# Swaps in a nanobody against bacterial thioredoxin

Target, bacterial thioredoxin: MKPIELKEATFADQIAKGVTLVDFWAAWCGPCKMQGPILDALAADLGDAVTIGKINVDDEAALAGRFNIRSIPTLAIFKDGQLADISVGLQSKEALRAKIDAILQ

Starting nanobody, numbered sequentially along the chain: QVQLVESGGGLVQPGGSLRLSCAASGRTFRHLMMNWVRQPPGKGLEWVSGINGDGNYITYADSVEGRFTIIRDNDKKMVYLQMTSLKTEDTAVYYCAKGVLPGGGRRFDYEGQGTQVTVSS

Predicted structure:
Amino acid sequence: MKPIELKEATFADQIAKGVTLVDFWAAWCGPCKMQGPILDALAADLGDAVTIGKINVDDEAALAGRFNIRSIPTLAIFKDGQLADISVGLQSKEALRAKIDAILQ
Amino acid sequence: QVQLVESGGGLVQPGGSLRLSCAASGRTFRHLMMNWVRQPPGKGLEWVSGINGDGNYITYADSVEGRFTIIRDNDKKMVYLQMTSLKTEDTAVYYCAKGVLPGGGRRFDYEGQGTQVTVSS
């Protein structure tokens, strides 16, 4: 699955069904660059079980504010439109997989 | 599946304090954001506070910020709401819940009976 760019106008529809992992990032953010390949590997393992979305906080300040994003990367996991968990800082594949597995049960 | 049981409510005077407890079950508790929501008499549910699985992302409704503290203990599978400076407006049934969308929808995934807090002179 390729990551989807999420914007305020499309956000609610994109997270409405299934499990969506949303990466809040910015181009100036070093640890965010490390998070990307980890998300690619996770998506390869999970296939269609999870959708990866990305929100550039410089472009989507309203979304970042709505979720109180105070540092990046921050990774929010939604199930069927509801926030199931949120993780602050760079996350390993194993940590994210454990949360997704818990949410999918 | 996580099951949730609330306790610790009671009758207190304005300015008083209470600590609510939420006992959770299930292996997945530590991986899930937990929330407190409340239902004042004759009103719908309103979100009070949330804490992520790791315990390092904490949010409060404007009406309770500075007075309430949410705490979780993943080893004991407990969530607490420490309430201070209680006001009559805080009177409600309090529930702990999963799956709250802050600032947006009002869908709450709660299963317990809740615990009654009454703030009255």

All structures and effects on binding here are computed predictions, not measurements.

## L32H, N56S and Y57F

Binder Y57 hydrogen-bonds to the backbone of target F67 and rests against target I86 and V88, while binder L32 and N56 make only glancing contact. The variant brings a large loss of predicted affinity. No reliable binding pose emerges, so the missing tyrosine hydroxyl is only one possible cause.

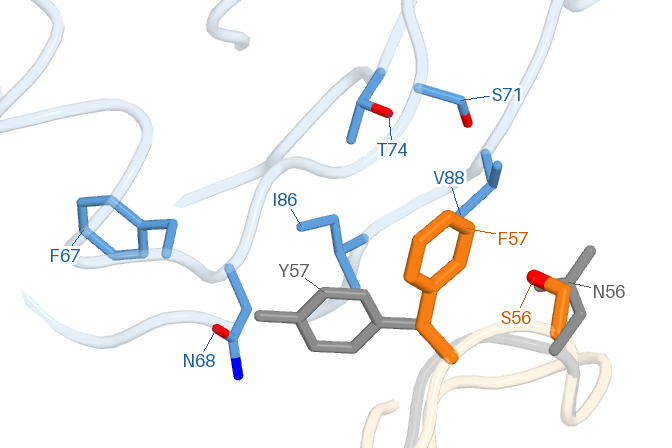
Y57F and N56S overlaid on the earlier pose near target F67, I86 and V88, with old side chains gray, new ones orange and target residues blue. Throughout, dashed lines are the polar contacts of just the one model drawn; the discussion ignores those that don't recur across predictions.

## L32G and Y57E

Binder L32 grazes target A84, D85 and I103, and binder Y57 covers target I86 and V88. Following these swaps, the nanobody is expected to bind far less tightly. Its placement is uncertain, perhaps because a carboxylate is a poor cover for nonpolar side chains.

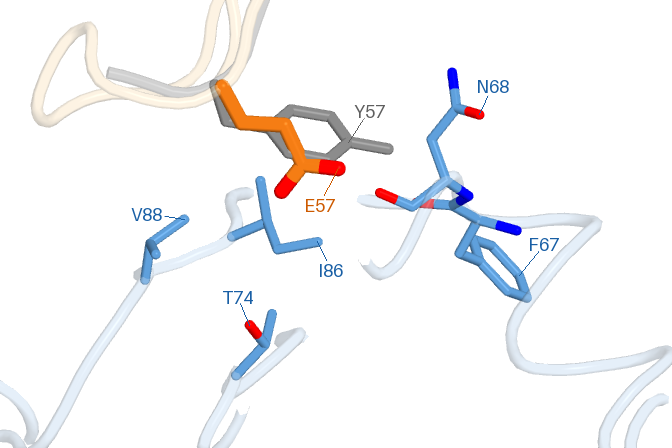
Y57E overlaid on the earlier pose beside target F67, I86 and V88.

## M33W and N52Q

Binder M33 lies against target L83 and hydrogen-bonds through its backbone to A84 and D85; binder N52 bonds to the backbone of target I86. In this model, the swaps appear to leave the nanobody much worse at binding. No convincing complex forms, and the larger side chains may crowd this target strand.

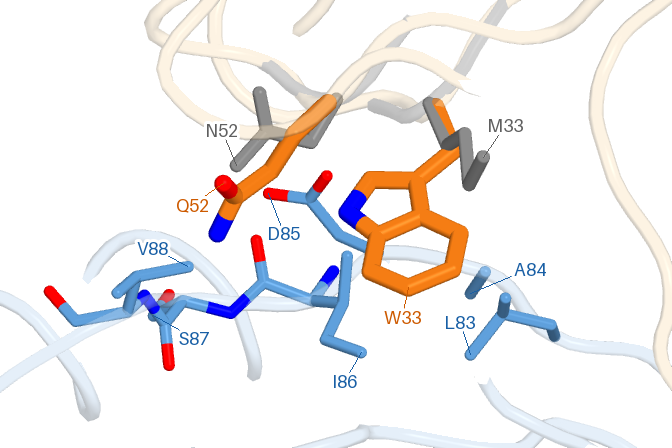
M33W and N52Q overlaid on the earlier pose along target L83 to V88.

## N52F and V100A

Binder N52 sits against target I86, and binder V100 brushes target L83. For predicted binding, the pair is very harmful. The pose is unresolved; phenylalanine cannot make asparagine's side-chain hydrogen bond and may be too bulky.

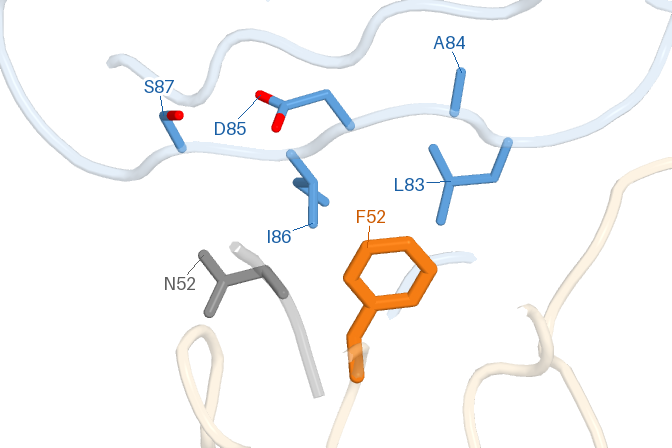
N52F beside target D85, I86 and S87.

## N52P, R107Y and D109N

Binder N52 bonds to target I86, while the backbone of binder R107 bonds to target Q82, which binder D109 scarcely reaches. In the prediction, the variant falls far short of the incumbent, still the starting design. It has no dependable pose, possibly because proline distorts the loop.

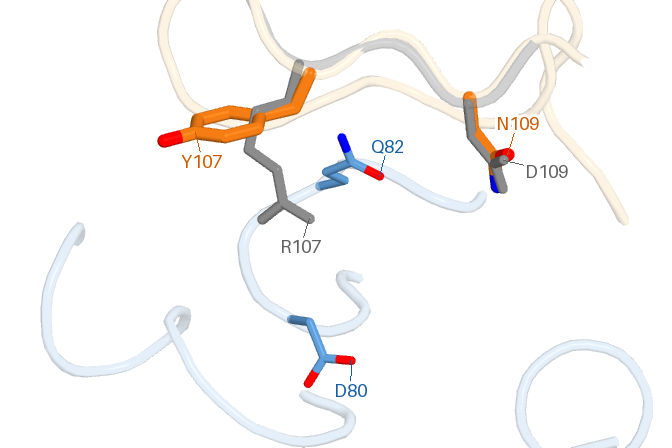
R107Y and D109N overlaid on the earlier pose near target D80 and Q82.

## M33F, G99R and L101S

Binder M33 contacts target L83, the backbone of binder G99 bonds to target Q82, and binder L101 nestles against target F67 and F78. Given these swaps, the model expects greatly diminished binding. No credible pose remains to show which swap is responsible.

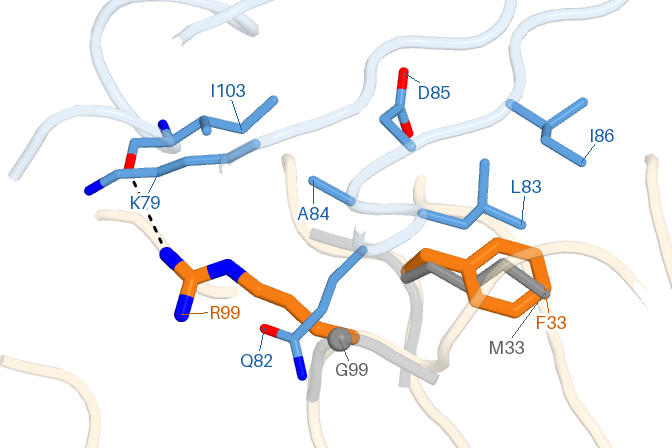
M33F and G99R near target Q82, L83 and A84.

## L32F, N52G and L101W

Binder L32 only skims target A84 and I103, binder N52 bonds to target I86, and binder L101 meets target F67 and F78. The variant yields a gain in predicted affinity and becomes the incumbent.

Binder F32 now presses against target A84, A102 and I103, whereas G52 makes little contact and W101 none that persists. Elsewhere, binder M33 reaches target I86, binder D54 and N56 hydrogen-bond to target S87, and binder R107 loses its bond to target Q82. The phenyl ring may fill a nonpolar gap while glycine lets its loop settle against the strand, but neither effect is isolated.

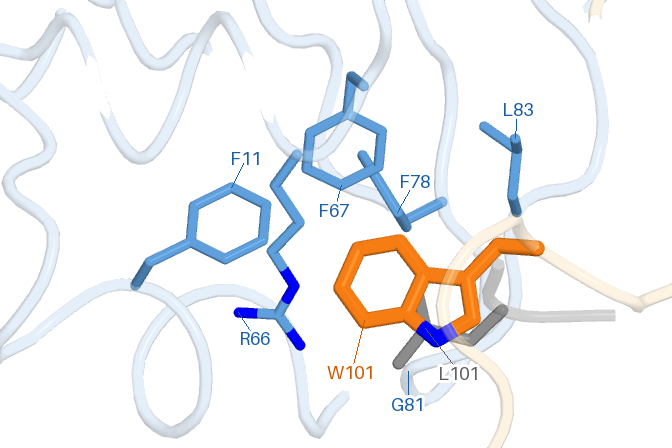
L101W with target F67, F78 and L83.

## H31I and G99T

Binder H31 lies on the target helix at A98, K99 and A102, and binder G99 now just grazes target Q82 and L83. Following the swaps, the nanobody is predicted to bind much less tightly.

Binder I31 contacts target I103 instead, and binder T99 pairs backbones with target L83. Binder F32 loses target A102, binder M33 loses its bond to target D85, and binder D54 approaches that same acidic residue. A salt bridge from binder E65 to target R70 also disappears. The lost contacts and charge repulsion probably outweigh the new bonds.

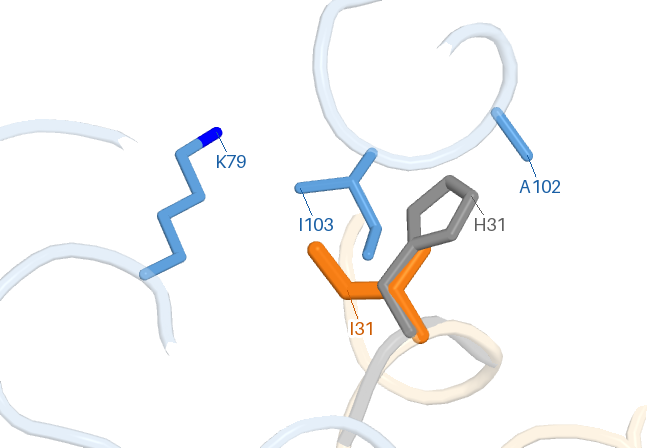
H31I near target A102 and I103, with the old binder overlaid on the new pose.

## G53P, N56S and I58V

The backbone of binder G53 bonds to target D85, binder N56 bonds to target S87 and V88, and binder I58 brushes target N68. In this model, the swaps appear to leave a far poorer binder. No pose is trustworthy; proline lacks a backbone NH and plausibly forfeits the bond to D85.

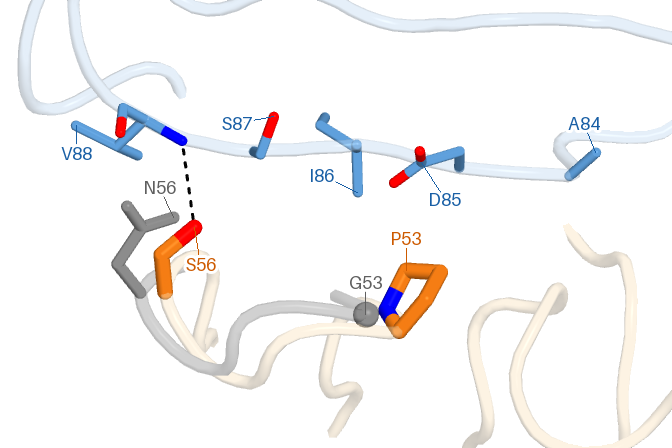
N56S and G53P beside target D85, S87 and V88.

## D54G and G99N

Binder D54 hydrogen-bonds to target S87, and binder G99 lies at the fringe of target Q82 and L83. For modelled binding, these swaps are severely harmful. The complex is poorly defined, though losing aspartate's hydrogen bond may contribute.

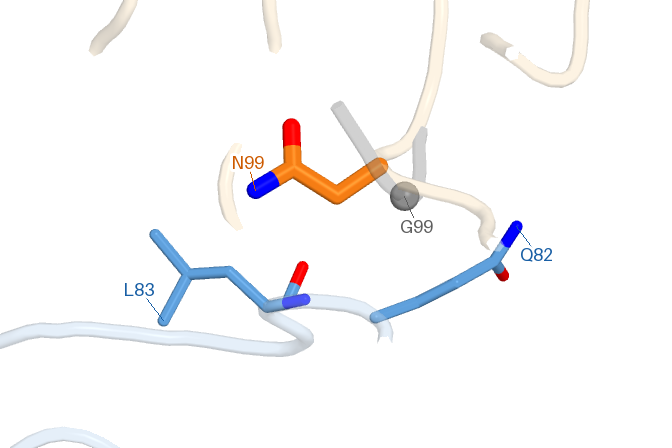
G99N overlaid on the earlier pose near target Q82 and L83.

## F32Y, N56D and W101F

Binder F32 contacts target A84, A102 and I103, binder N56 bonds to target S87 and V88, and binder W101 has no steady partner. The variant is computed to underperform the incumbent by a wide margin. It finds no reliable pose, perhaps because the added hydroxyl at 32 faces nonpolar surroundings.

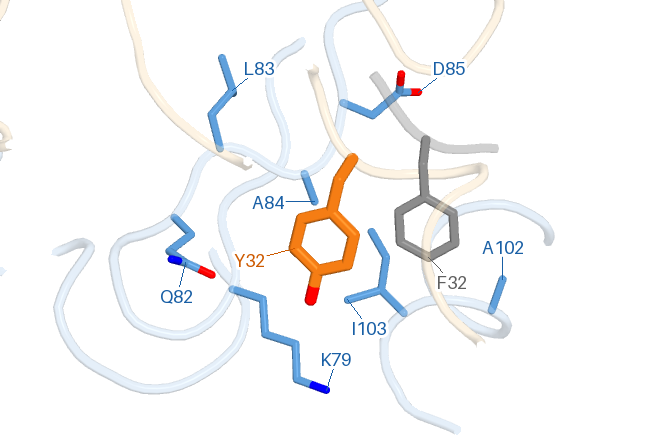
F32Y among target A84, A102 and I103.

## F32I and Y57S

Binder F32 leans on the target helix, and binder Y57 covers target I86 and V88. Given these swaps, expected binding is sharply diminished. No clear pose survives, suggesting that the smaller residues cannot replace the packing of one or both rings.

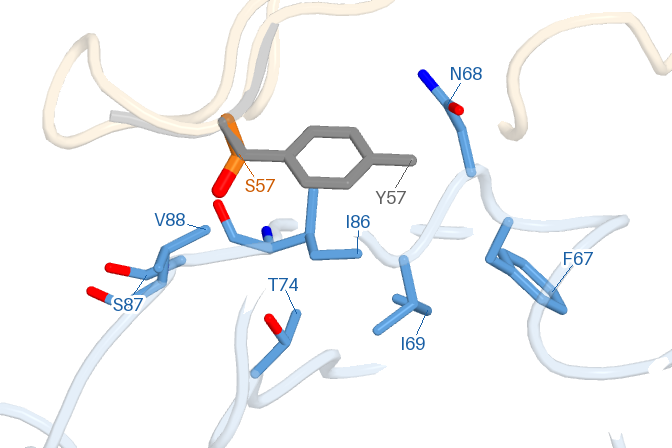
Y57S overlaid on the earlier pose near target F67, I86 and V88.

## H31Y and M34I

Binder H31 rests on target A98, K99 and A102, while binder M34 has no lasting target contact. The variant gives a predicted affinity gain, and both swaps carry forward.

Binder Y31 keeps the same partners, I34 stays out of contact, and F32 loses its packing against target A84. These contacts do not explain the gain, although tyrosine might cover the helix more fully or isoleucine might support the loop from within.

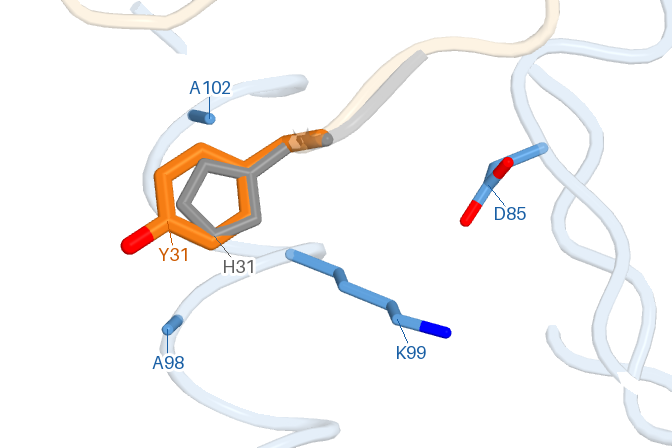
H31Y against target A98, K99 and A102.

## G52R and G53N

Binder G52 lightly touches target D85 and I86, and the backbone of binder G53 bonds to D85. Following these swaps, binding is predicted to be far weaker. The nanobody cannot be placed with confidence; this turn may need glycine's small size or backbone freedom.

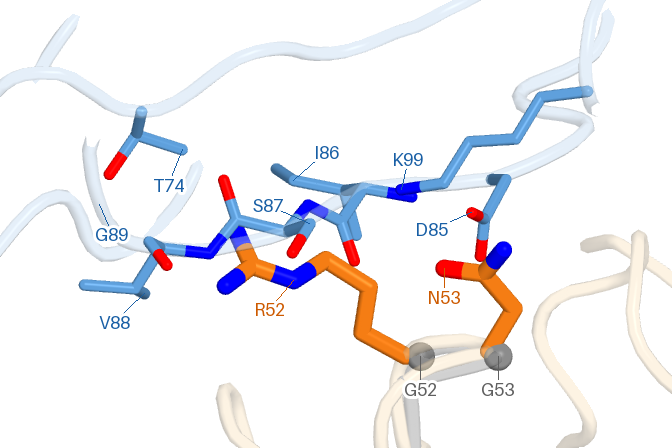
G52R and G53N overlaid on the earlier pose near target D85, I86 and S87.

## Y57W, G99R and G103Y

Binder Y57 bonds to target F67 and covers I86 and V88. Binder G99 skims target Q82 and L83, as binder G103 does target R66. In this model, the swaps appear to leave the nanobody worse at binding.

Binder W57 keeps tyrosine's contacts and adds packing against F67. Binder R99 meets target K79, Q82 and A84, and binder Y103 meets target F11, A12 and R66. Binder M33 trades packing against target I86 for A84 and D85. Broader contact does not help here, and the cause is unclear.

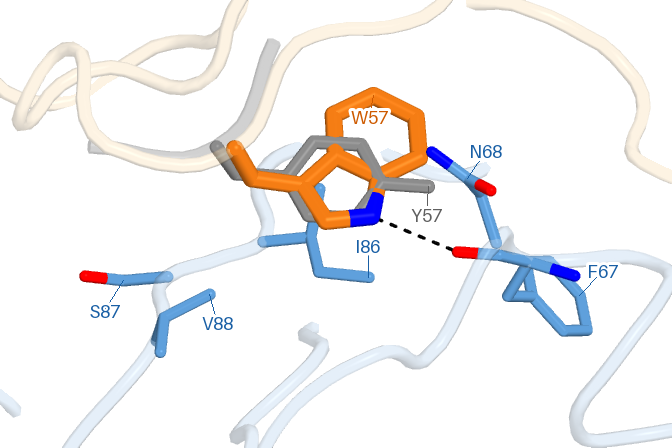
Y57W beside target F67, I86 and V88.

## N56D and Y57F

Binder N56 hydrogen-bonds to target S87 and the V88 backbone, and binder Y57 to the backbone of target F67. For predicted binding, the pair is harmful.

Binder D56 keeps V88 but loses S87. Binder F57 lies against target T74, I86 and V88 without bonding to F67. The missing hydrogen bonds are a likely cause, even though binder R107 regains its bond to target Q82.

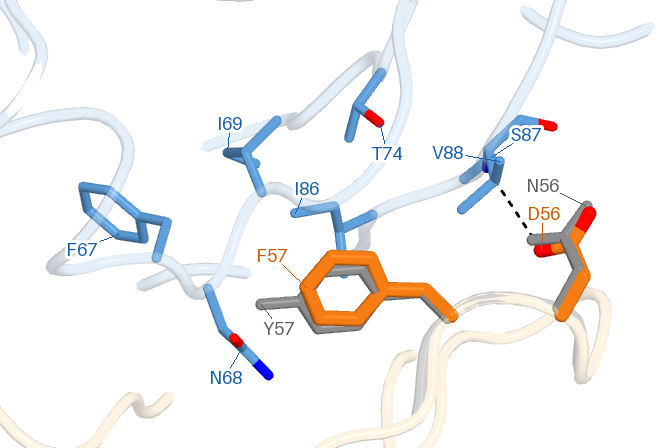
Y57F and N56D near target F67, S87 and V88.

## W101F and R106Q

In the present incumbent, binder W101 rests against target F67, and binder R106 has no stable target contact. The variant outperforms the incumbent in predicted binding and replaces it.

Binder F101 lies against target G81 and Q82, while binder Q106 remains out of contact. Binder D109 gains a hydrogen bond to target Q82, and binder M33 adds packing against target D85. The smaller ring may let the loop reseat, but it is never tested alone and did not rescue the variant carrying F32Y and N56D.

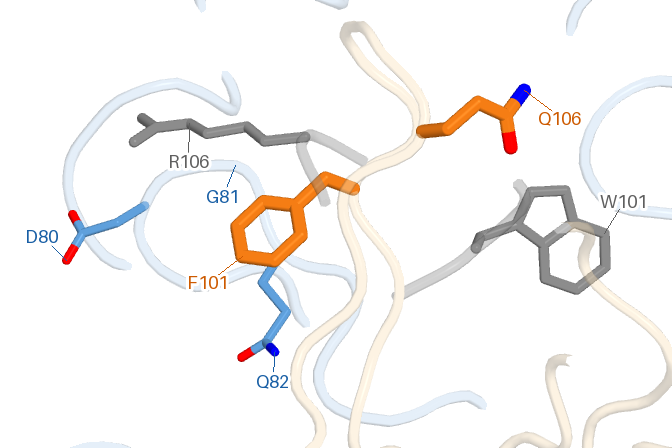
W101F and R106Q near target D80, G81 and Q82, with the old binder overlaid on the new pose.

## H31Y, L32F, M34I, N52G, L101F and R106Q together

The best design carries these swaps and is predicted to bind far better than the start, with a confidently modelled interface.

Final sequence: QVQLVESGGGLVQPGGSLRLSCAASGRTFRYFMINWVRQPPGKGLEWVSGIGGDGNYITYADSVEGRFTIIRDNDKKMVYLQMTSLKTEDTAVYYCAKGVFPGGGQRFDYEGQGTQVTVSS

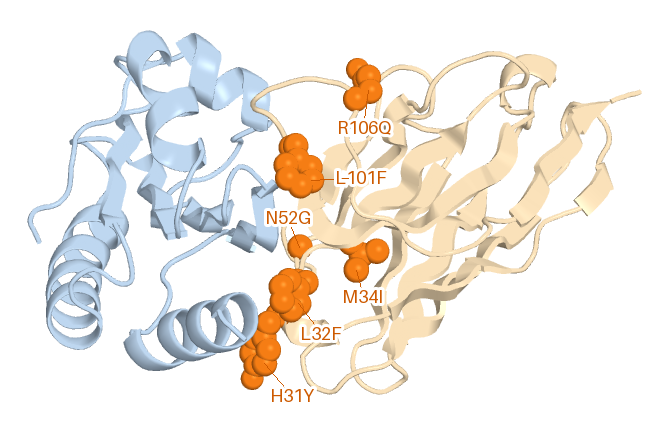
The whole final complex, with the target pale blue, the binder pale orange and side chains that differ from the start as orange spheres.

The predictions favor a binder that follows the target strand from Q82 to V88 with hydrogen bonds and covers the neighboring helix with aromatic rings. Binder Y31 and F32 provide that cover, aided by T28. Along the strand, the binder uses the backbones of M33, G53 and V100, with flexible methionine at 33 and glycines at 52 and 53. Polar binder residues D54 and N56 engage target S87, and D54 also forms a salt bridge with target K99. Tyrosine at binder 57 supplies both a ring for target I86 and V88 and a hydroxyl for the F67 backbone. Binder F101 and D109 meet target Q82, while binder P102 covers target F67 and F78.

The predictions disfavor variants with aromatic bulk at binder 33, large residues or proline at 52 and 53, replacements for Y57 or G99, or loss of the bonds to target S87. Because every variant combines swaps, these preferences for single positions remain inferences.